The target is the competence protein ComFB from bacteria, and the binder is a 94-residue minibinder.

Target sequence: MSELQSVHNYYERPVFNHIQENYLNVGLTENQLADMACIALNRIAPRYIRHDIDMSFYMSSEEYQEIQTRVEKAVKKAFKKVKKLDGLERT
Starting binder sequence: SLLNVEFIGEPQLERTKDFDYLSINAIVKGKNYLVLIIYDKKNPKKSQETLYSYEKQMPVGVIDLSPKDAKRYVLSDKEGLRAAKKMINDVLNR

Modelled complex:
């Protein structure tokens, strides 16, 4: 199997997990949650890796905390955008 | 009170050019975790301990370690397991 298929943006799992943990009960469809993830990921400079564990060798505790905050803020802004678009579609 | 931590198998030491690290597998509340205790040989002050969640496919905790502590933990299974149990409780027992 090509090793290129293992390449992914580190922020995918933190964004998906944050949405699943904090936004499932906010009245959005699965499609809207996926749109929210896309918007959030596009607001964060990507960090490409092959294995999620590799970050453990390069990320200080301070960087870990900054990443969690960055994810939280990006998802919150994405939620506001998805809600705004939902309002426009309903009108 | 402290979490029930079930360590699976023996700690595994790996030595590379840049790192000496100890891998410890644990089950907590039926979920699998990996503790990595890392002595950074190139920049020892960046040594650290990381708790990785297989369920979430991401780190869920990182703490910085002094070079002395990191080196001690990676070279002693007993010390490494003690450090891992403390980290698991600090991160997951909140």
């Amino acid at each position: 199997m090509s090793e290129l298929q293992s390449v992914h943006n580190y922020y995918e799992r933190p964004v998906f997990n944050h949405i699943q943990e904090n936004y499932l009960n906010v009245g959005l469809t699965e499609n809207q949650l996926a749109d929210m993830a896309c918007i959030a990921l596009n607001r964060i400079a990507p960090r490409y890796i092959r294995h999620d564990i590799d970050m453990s060798f390069y990320m200080s505790s301070e960087e870990y905390q900054e990443i969690q905050t960055r994810v939280e803020k990006a998802v919150k802004k994405a939620f506001k955008k998805v809600k705004k678009l939902d309002g426009l579609e309903r009108t | 009170s402290l979490l029930n931590v079930e360590f699976i198998g023996e700690p595994q030491l790996e030595r590379t050019k840049d790192f000496d690290y100890l891998s410890i597998n644990a089950i907590v509340k039926g979920k699998n975790y990996l503790v990595l205790i890392i002595y950074d040989k190139k920049n020892p002050k960046k040594s650290q301990e990381t708790l990785y969640s297989y369920e979430k496919q991401m780190p869920v905790g990182v703490i910085d370690l002094s070079p002395k502590d990191a080196k001690r933990y990676v070279l002693s299974d007993k010390e490494g397991l003690r450090a891992a149990k403390k980290m698991i409780n600090d991160v997951l027992n909140r």

All structures and binding effects reported here are computed, and however plausible they look, none has been measured.

## Trial 1: G61L

The first swap, G61L, is made on the starting design, which serves as the first current lead. It is predicted to weaken binding, so G61 stays. Position 61 lies on the binder's strand 5, where glycine only grazes the target's helical Y64. Leucine does no more than that, despite its larger side chain. Elsewhere, binder F19 no longer packs on target F57, T50 leaves S56 and P59 leaves Y10, while Y52 gains an H-bond to D52 and the backbone of P59 gains one to Y64. A likely reading is that the added bulk disturbs its surroundings without earning a contact of its own.

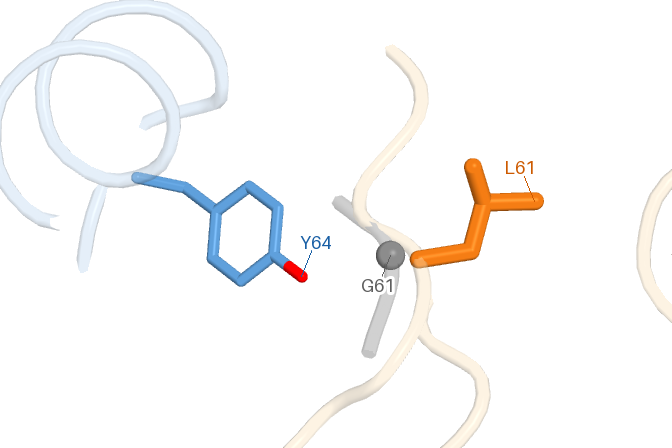
Close-up of G61L, with the old side chain in gray, the new one in orange and target residue Y64 in blue. Here and below, any dashes link polar atoms that lie close in one sampled model; only those that persist from model to model count as bonds in the text.

## Trial 2: M58Q/I63M

Two strand 5 swaps, M58Q and I63M, are made together. The pair is predicted to strengthen binding, and both swaps are carried forward into a new current lead. Before the change, binder M58 packs on the target's P14 and N17, two helical residues. Q58 still packs on P14 but now forms an H-bond to N17, a plausible gain because an amide side chain suits a polar asparagine better than a thioether does. I63 has only a marginal contact with target S61, and M63 has no lasting one. Binder T50 also gains an H-bond to S56. The contacts point towards Q58, but the two swaps are never separated, so the credit stays shared.

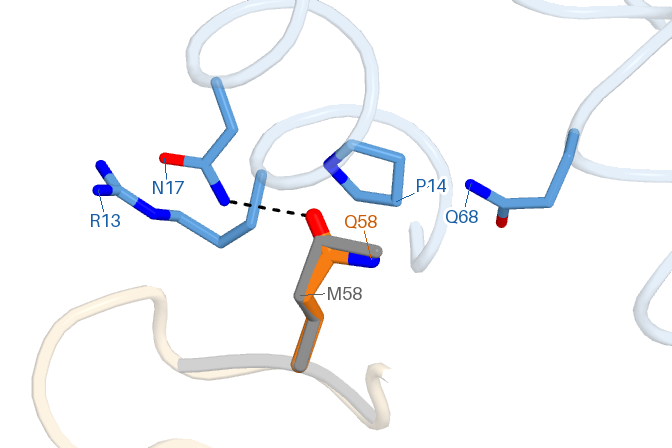
Close-up of M58Q beside target residues R13, P14, N17 and Q68.

## Trial 3: Q48K

Q48K changes a residue on strand 4. By the score it is superior to the current lead, and K48 is kept. In the starting design, the side chain of Q48 makes H-bonds to the backbone of target S56 and M59, where a helix gives way to a loop. K48 instead bonds to the backbone of F57 and packs on M59. Binder D64 also settles against S61. Lysine probably suits this spot because its long side chain combines a greasy stretch, which can lie on methionine, with a polar end that can reach the backbone.

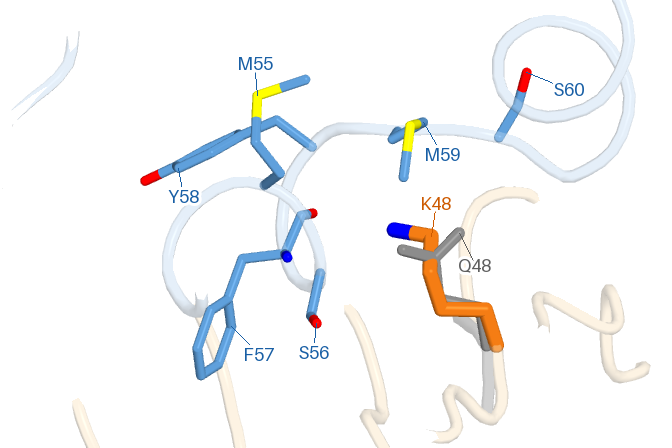
Close-up of Q48K beside target residues M55, S56, F57, Y58, M59 and S60.

## Trial 4: F19Y/Y21E

F19Y and Y21E alter two neighbouring aromatic positions on strand 2. Together they make a poorer predicted binder, and neither is kept. In the current lead, F19 packs on target F57 and Y58, and Y21 packs on F57. Y19 keeps F57 but loses Y58, while E21 hardly meets F57 at all. Binder L36 and I38 also lose packing, on F57 and S56 respectively. A charged glutamate is a poor substitute for an aromatic ring against phenylalanine, which may explain the loss, though this trial alone cannot divide the blame.

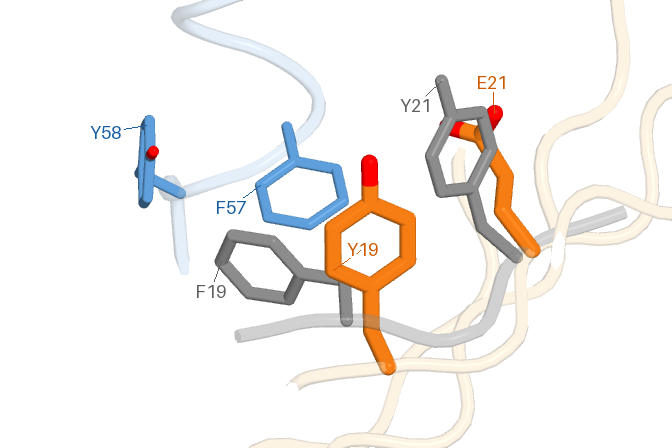
Close-up of F19Y and Y21E beside target residues F57 and Y58.

## Trial 5: F19K/D64T

This trial pairs F19K on strand 2 with D64T on strand 5. The double swap is expected to reduce affinity, and the current lead stands. K19 has no lasting contact with the target, whereas F19 packs on F57 and Y58. At the other site, D64 uses its side chain to bond to the backbone of target S61 and also packs there; T64 retains only a slight touch. I38 loses its packing on S56 and F57 as well. Both swaps remove direct contacts, so either or both could be responsible. For F19K, placing a charge where an aromatic ring met aromatic residues is the simplest objection.

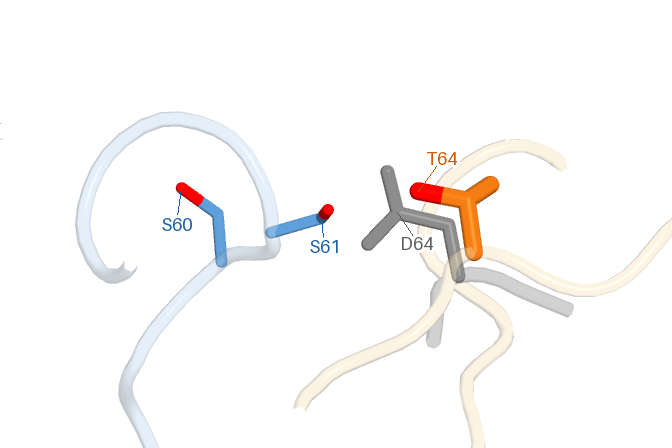
Close-up of D64T beside target residues S60 and S61.

## Trial 6: F19E/P59A

F19E on strand 2 is combined with P59A on strand 5. Binding is predicted to be far weaker, and both swaps are dropped. E19 merely grazes target Y58, giving up the packing F19 has on F57 and Y58. P59 packs on the target's loop residues Y10 and M59; the smaller A59 shifts to S56 and Y64. Binder Y21 also leaves F57, and K48 loses its bond to that residue's backbone. The likely problem is lost greasy surface, since one swap adds charge and the other removes bulk, but their shares cannot be told apart.

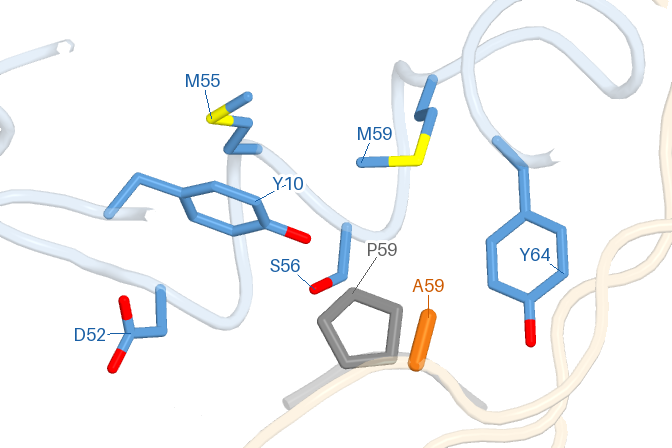
Close-up of P59A beside target residues Y10, D52, M55, S56, M59 and Y64.

## Trial 7: F19Y/Q57D

F19Y returns, this time with Q57D on strand 5. The predicted affinity is about level with that of the current lead, so nothing is carried forward. Y19 still packs on target F57 but not on Y58. Q57 both packs on and forms an H-bond to R13, a helical arginine; D57 keeps the packing and loses the H-bond. Binder V62 gains contacts with M59 and S60, while I38 loses S56. Aspartate's negative charge beside a positively charged arginine may offset the missing bond, although no salt bridge appears in the model.

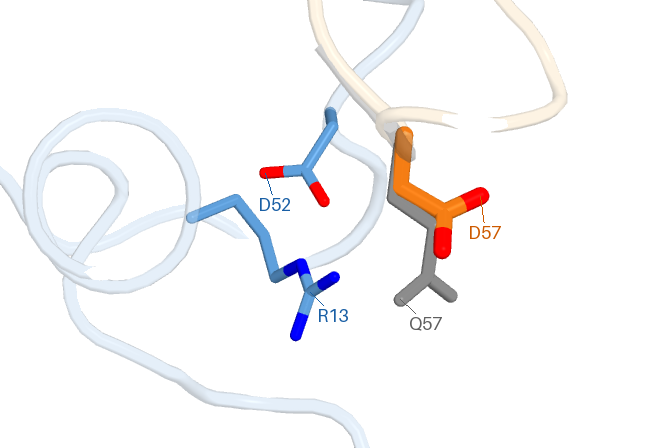
Close-up of Q57D beside target residues R13 and D52.

## Trial 8: F19Y

Here F19Y is made alone. It scores about the same as the current lead in predicted binding, and F19 remains. As before, Y19 holds on to target F57 and gives up Y58. K48 adds an H-bond to the backbone of S56, and V62 adds packing on S60. The ring probably matters more than the extra hydroxyl, as both residues are aromatic. This result also bears on trial 4: with F19Y roughly neutral by itself, Y21E becomes the more likely source of that loss, unless the two swaps interact.

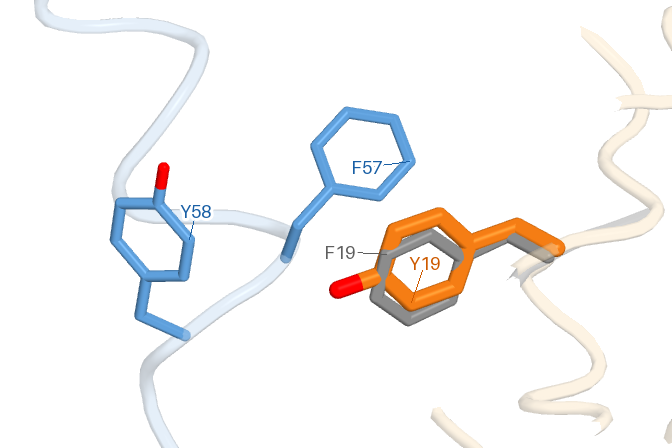
Close-up of F19Y beside target residues F57 and Y58.

## Trial 9: K48A

K48A cuts back the strand 4 lysine introduced in trial 3. The shortened side chain is predicted to weaken binding, and K48 is retained. The lysine bonds to the backbone of target F57 and packs on M59, while A48 has only a faint contact with M59. Binder I38 and T50 also lose their contacts with S56, though V62 gains packing on M59 and S60. Alanine is too small and nonpolar to replace either role of the lysine, which is the most direct explanation.

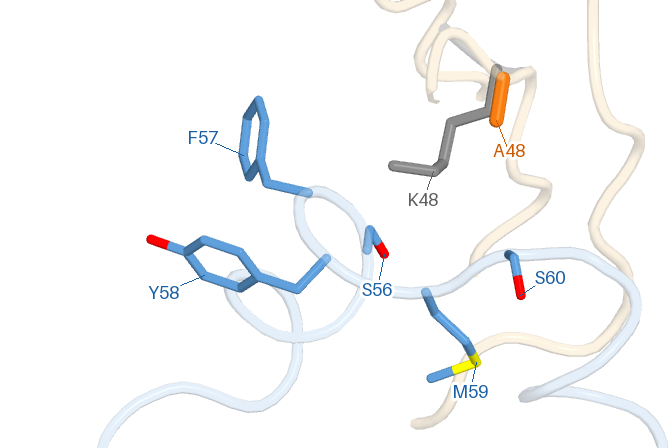
Close-up of K48A beside target residues S56, F57, Y58, M59 and S60.

## Trial 10: Y52F

Y52F removes a hydroxyl from an aromatic residue on strand 4. No real change in binding is predicted, and Y52 stays in the current lead. Both tyrosine and phenylalanine pack on target D52 and I53, two helical residues. The only other difference is that binder Q57 loses its H-bond to R13, with no evident penalty. The aromatic ring seems to do most of the work here, because removing the hydroxyl leaves the packing in place.

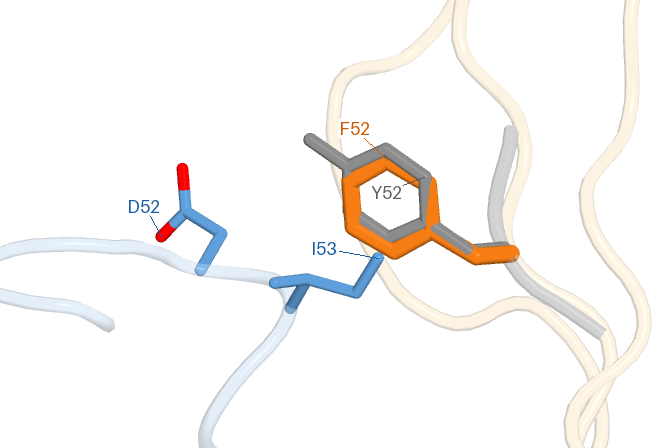
Close-up of Y52F beside target residues D52 and I53.

## Trial 11: Y21M/I38K

Y21M on strand 2 joins I38K on strand 3. The pair is far inferior by the score, and the current lead is unchanged. M21 still packs on target F57, as Y21 does. I38 packs on both S56 and F57, whereas K38 reaches only F57. Binder F19 loses Y58, T50 loses its H-bond to S56 and P59 leaves Y10, even as K48 picks up two backbone H-bonds. Burying a lysine charge in a greasy patch is a plausible cause, but Y21M may contribute too.

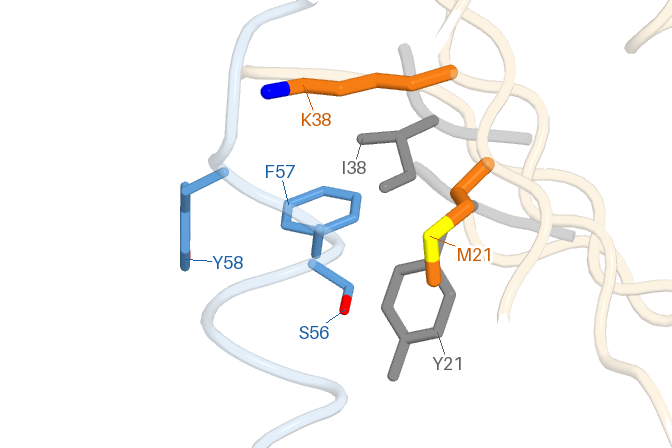
Close-up of Y21M and I38K beside target residues S56, F57 and Y58.

## Trial 12: Y54L/Q57M

Y54L, in a loop, is tried with Q57M on strand 5. Affinity is expected to fall, so both original residues stay. Position 54 has no lasting contact with the target before or after. Q57 packs on and bonds to target R13, while M57 only brushes R13 and D52. Losses also appear at binder L36, T50 and Y52. Methionine cannot replace a polar partner for arginine, which makes Q57M the more visible suspect, but the swaps are not tested separately.

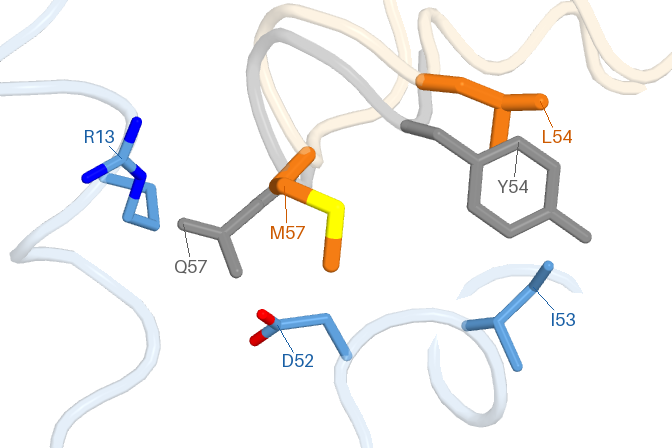
Close-up of Y54L and Q57M beside target residues R13, D52 and I53.

## Trial 13: I38V/Y52F

I38V on strand 3 is combined with the strand 4 swap Y52F. The predicted binding matches the current lead closely, and neither swap is adopted. V38 keeps its packing on target F57 but loses S56. F52 again packs on D52 and I53, and Q57 again loses its H-bond to R13. K48 gains packing on F57, and V62 on S60. Since Y52F is neutral alone, I38V also appears tolerable, perhaps because valine is still a greasy, branched side chain.

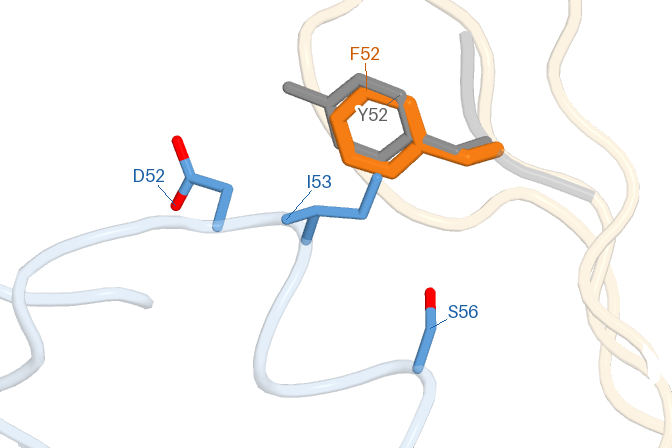
Close-up of Y52F beside target residues D52, I53 and S56.

## Trial 14: T50S/G61K

T50S on strand 4 and G61K on strand 5 are made together. This version is a much poorer predicted binder, and the current lead holds. T50 forms an H-bond to target S56 and packs on it; S50 keeps the bond but not the packing, consistent with its missing methyl group. K61 has only fleeting contact with Y64 and Q65, little more than G61 has. Binder Y52 leaves D52, and P59 leaves M59. These modest changes do not fully explain so large a drop, nor do they show which swap causes it.

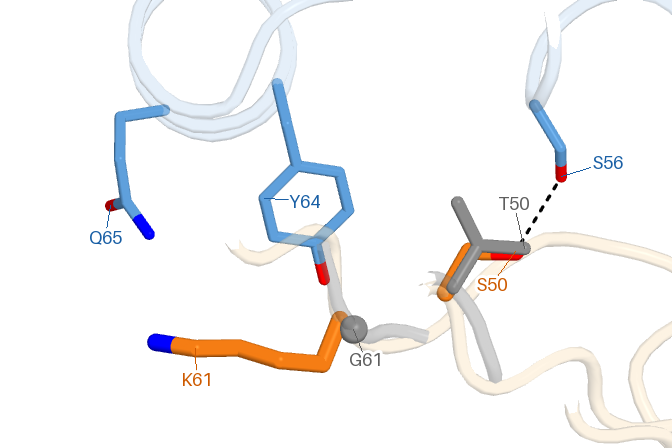
Close-up of T50S and G61K beside target residues S56, Y64 and Q65.

## Trial 15: K56T

K56T replaces a lysine in a binder loop. This single swap is predicted to weaken binding greatly, and K56 is kept. The lysine makes a backbone H-bond to target N17, packs on that residue and forms a salt bridge with E21, on the same helix. T56 preserves both contacts with N17 but has no charge to pair with E21. No other contact changes, so loss of the salt bridge is the clearest available explanation.

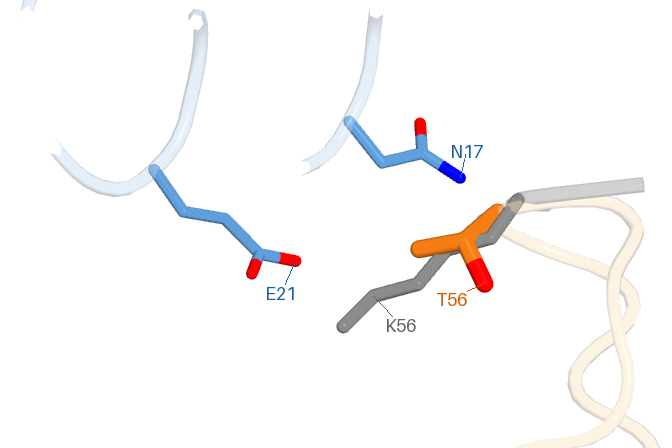
Close-up of K56T beside target residues N17 and E21.

## Trial 16: Y21F/L36V

Y21F on strand 2 is paired with L36V on strand 3. Together they are expected to reduce affinity, and the current lead keeps Y21 and L36. F21 packs on target F57 and adds Y58, while V36 still packs on F57. However, binder F19 loses both of those aromatic residues, and I38 loses S56. The swapped positions keep their own contacts, so the damage appears in their neighbours. Valine's smaller size may loosen the packing, but the contacts do not settle which swap matters.

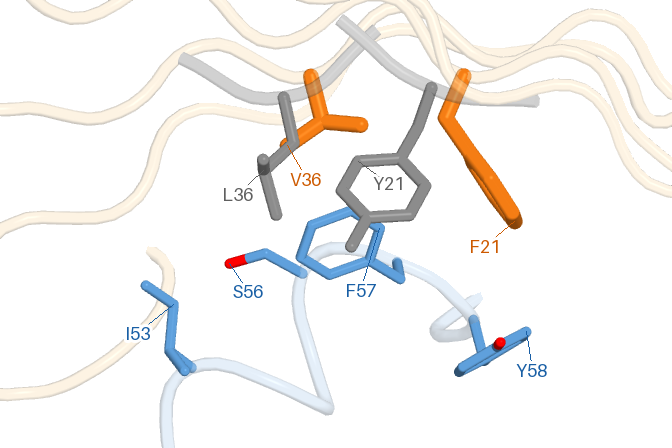
Close-up of Y21F and L36V beside target residues I53, S56, F57 and Y58.

## Trial 17: P59I

P59I changes a strand 5 residue. It is a better predicted binder than the current lead, and I59 is carried forward. P59 packs on target Y10 and M59. I59 gives up Y10 but packs on M55, S56, M59 and Y64, a broader, largely greasy surface. K48 also gains an H-bond to the backbone of S56, while Y52 loses D52 and K56 loses its packing on N17. The larger, flexible isoleucine side chain probably fills this pocket better than proline.

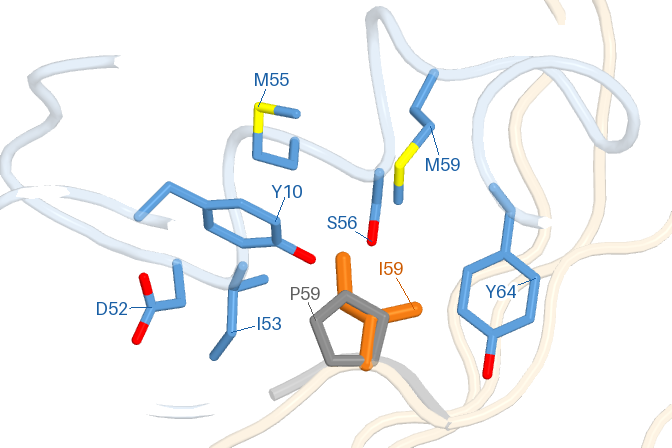
Close-up of P59I beside target residues Y10, D52, I53, M55, S56, M59 and Y64.

## Trial 18: I38L/V62M

I38L on strand 3 is made with V62M on strand 5. The result is far inferior by the score, and both swaps are rejected. L38 keeps target F57 but loses S56. V62 packs on S61 and Y64 and makes a backbone H-bond to S61; M62 packs more widely, on M59, S60, S61 and Y64, but without that bond. K48 loses its contacts with F57 and M59, and I59 leaves M55. The longer methionine may crowd these neighbours, though I38L could also contribute.

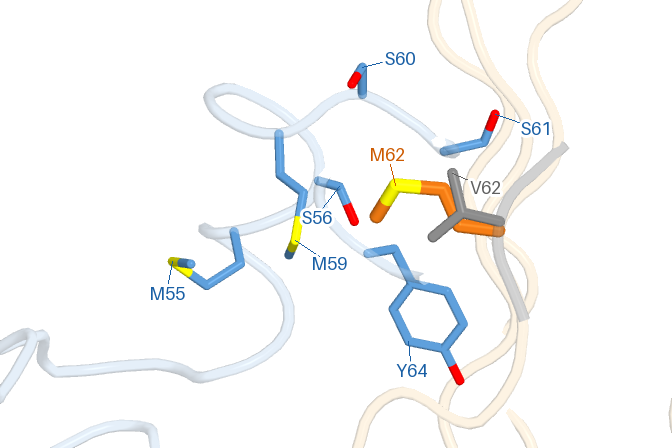
Close-up of V62M beside target residues M55, S56, M59, S60, S61 and Y64.

## The best design

The overall best is the lead from trial 17, which carries Q48K, M58Q, P59I and I63M. Its binding is predicted to be far stronger than that of the starting design, and its interface is modelled with confidence.

Final binder sequence: SLLNVEFIGEPQLERTKDFDYLSINAIVKGKNYLVLIIYDKKNPKKSKETLYSYEKQQIVGVMDLSPKDAKRYVLSDKEGLRAAKKMINDVLNR

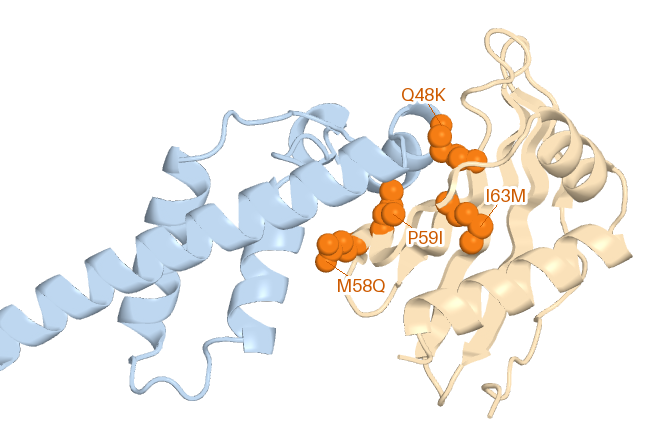
The whole final complex, with the target in pale blue, the binder in pale orange and the side chains that differ from the start as orange spheres.

## What this target wants from a binder

The predictions favor a greasy, partly aromatic face against target F57 and its neighbours. Position 19 accepts phenylalanine or tyrosine; lysine and glutamate appear only in losing pairs. Tyrosine is the safest choice at 21, where glutamate looks harmful. Position 38 suits isoleucine and seems to tolerate valine, while lysine and leucine both occur in pairs that fare far worse. At 52, either tyrosine or phenylalanine serves.

Around this face, well-placed polar groups matter. Lysine at 48 is favored over both glutamine and alanine, since it can pack on M59 and bond to the nearby backbone. Lysine at 56 is the clearest charge requirement, facing E21. Near R13, position 57 accepts glutamine or apparently aspartate, whereas methionine is doubtful. Glutamine at 58 makes a sensible partner for N17, although its benefit was seen only alongside I63M.

Position 59 calls for a bulky, greasy side chain: isoleucine is favored over proline, and alanine appears only in a much weaker pair. Glycine is best left at 61, where leucine is unfavorable and lysine belongs to another losing pair. T50, V62 and D64 are also prudent to keep, but their changes were tested only in combination. Above all, the predictions advise against putting charge into the aromatic patch, removing the charge that faces E21, or adding bulk that gains no contact.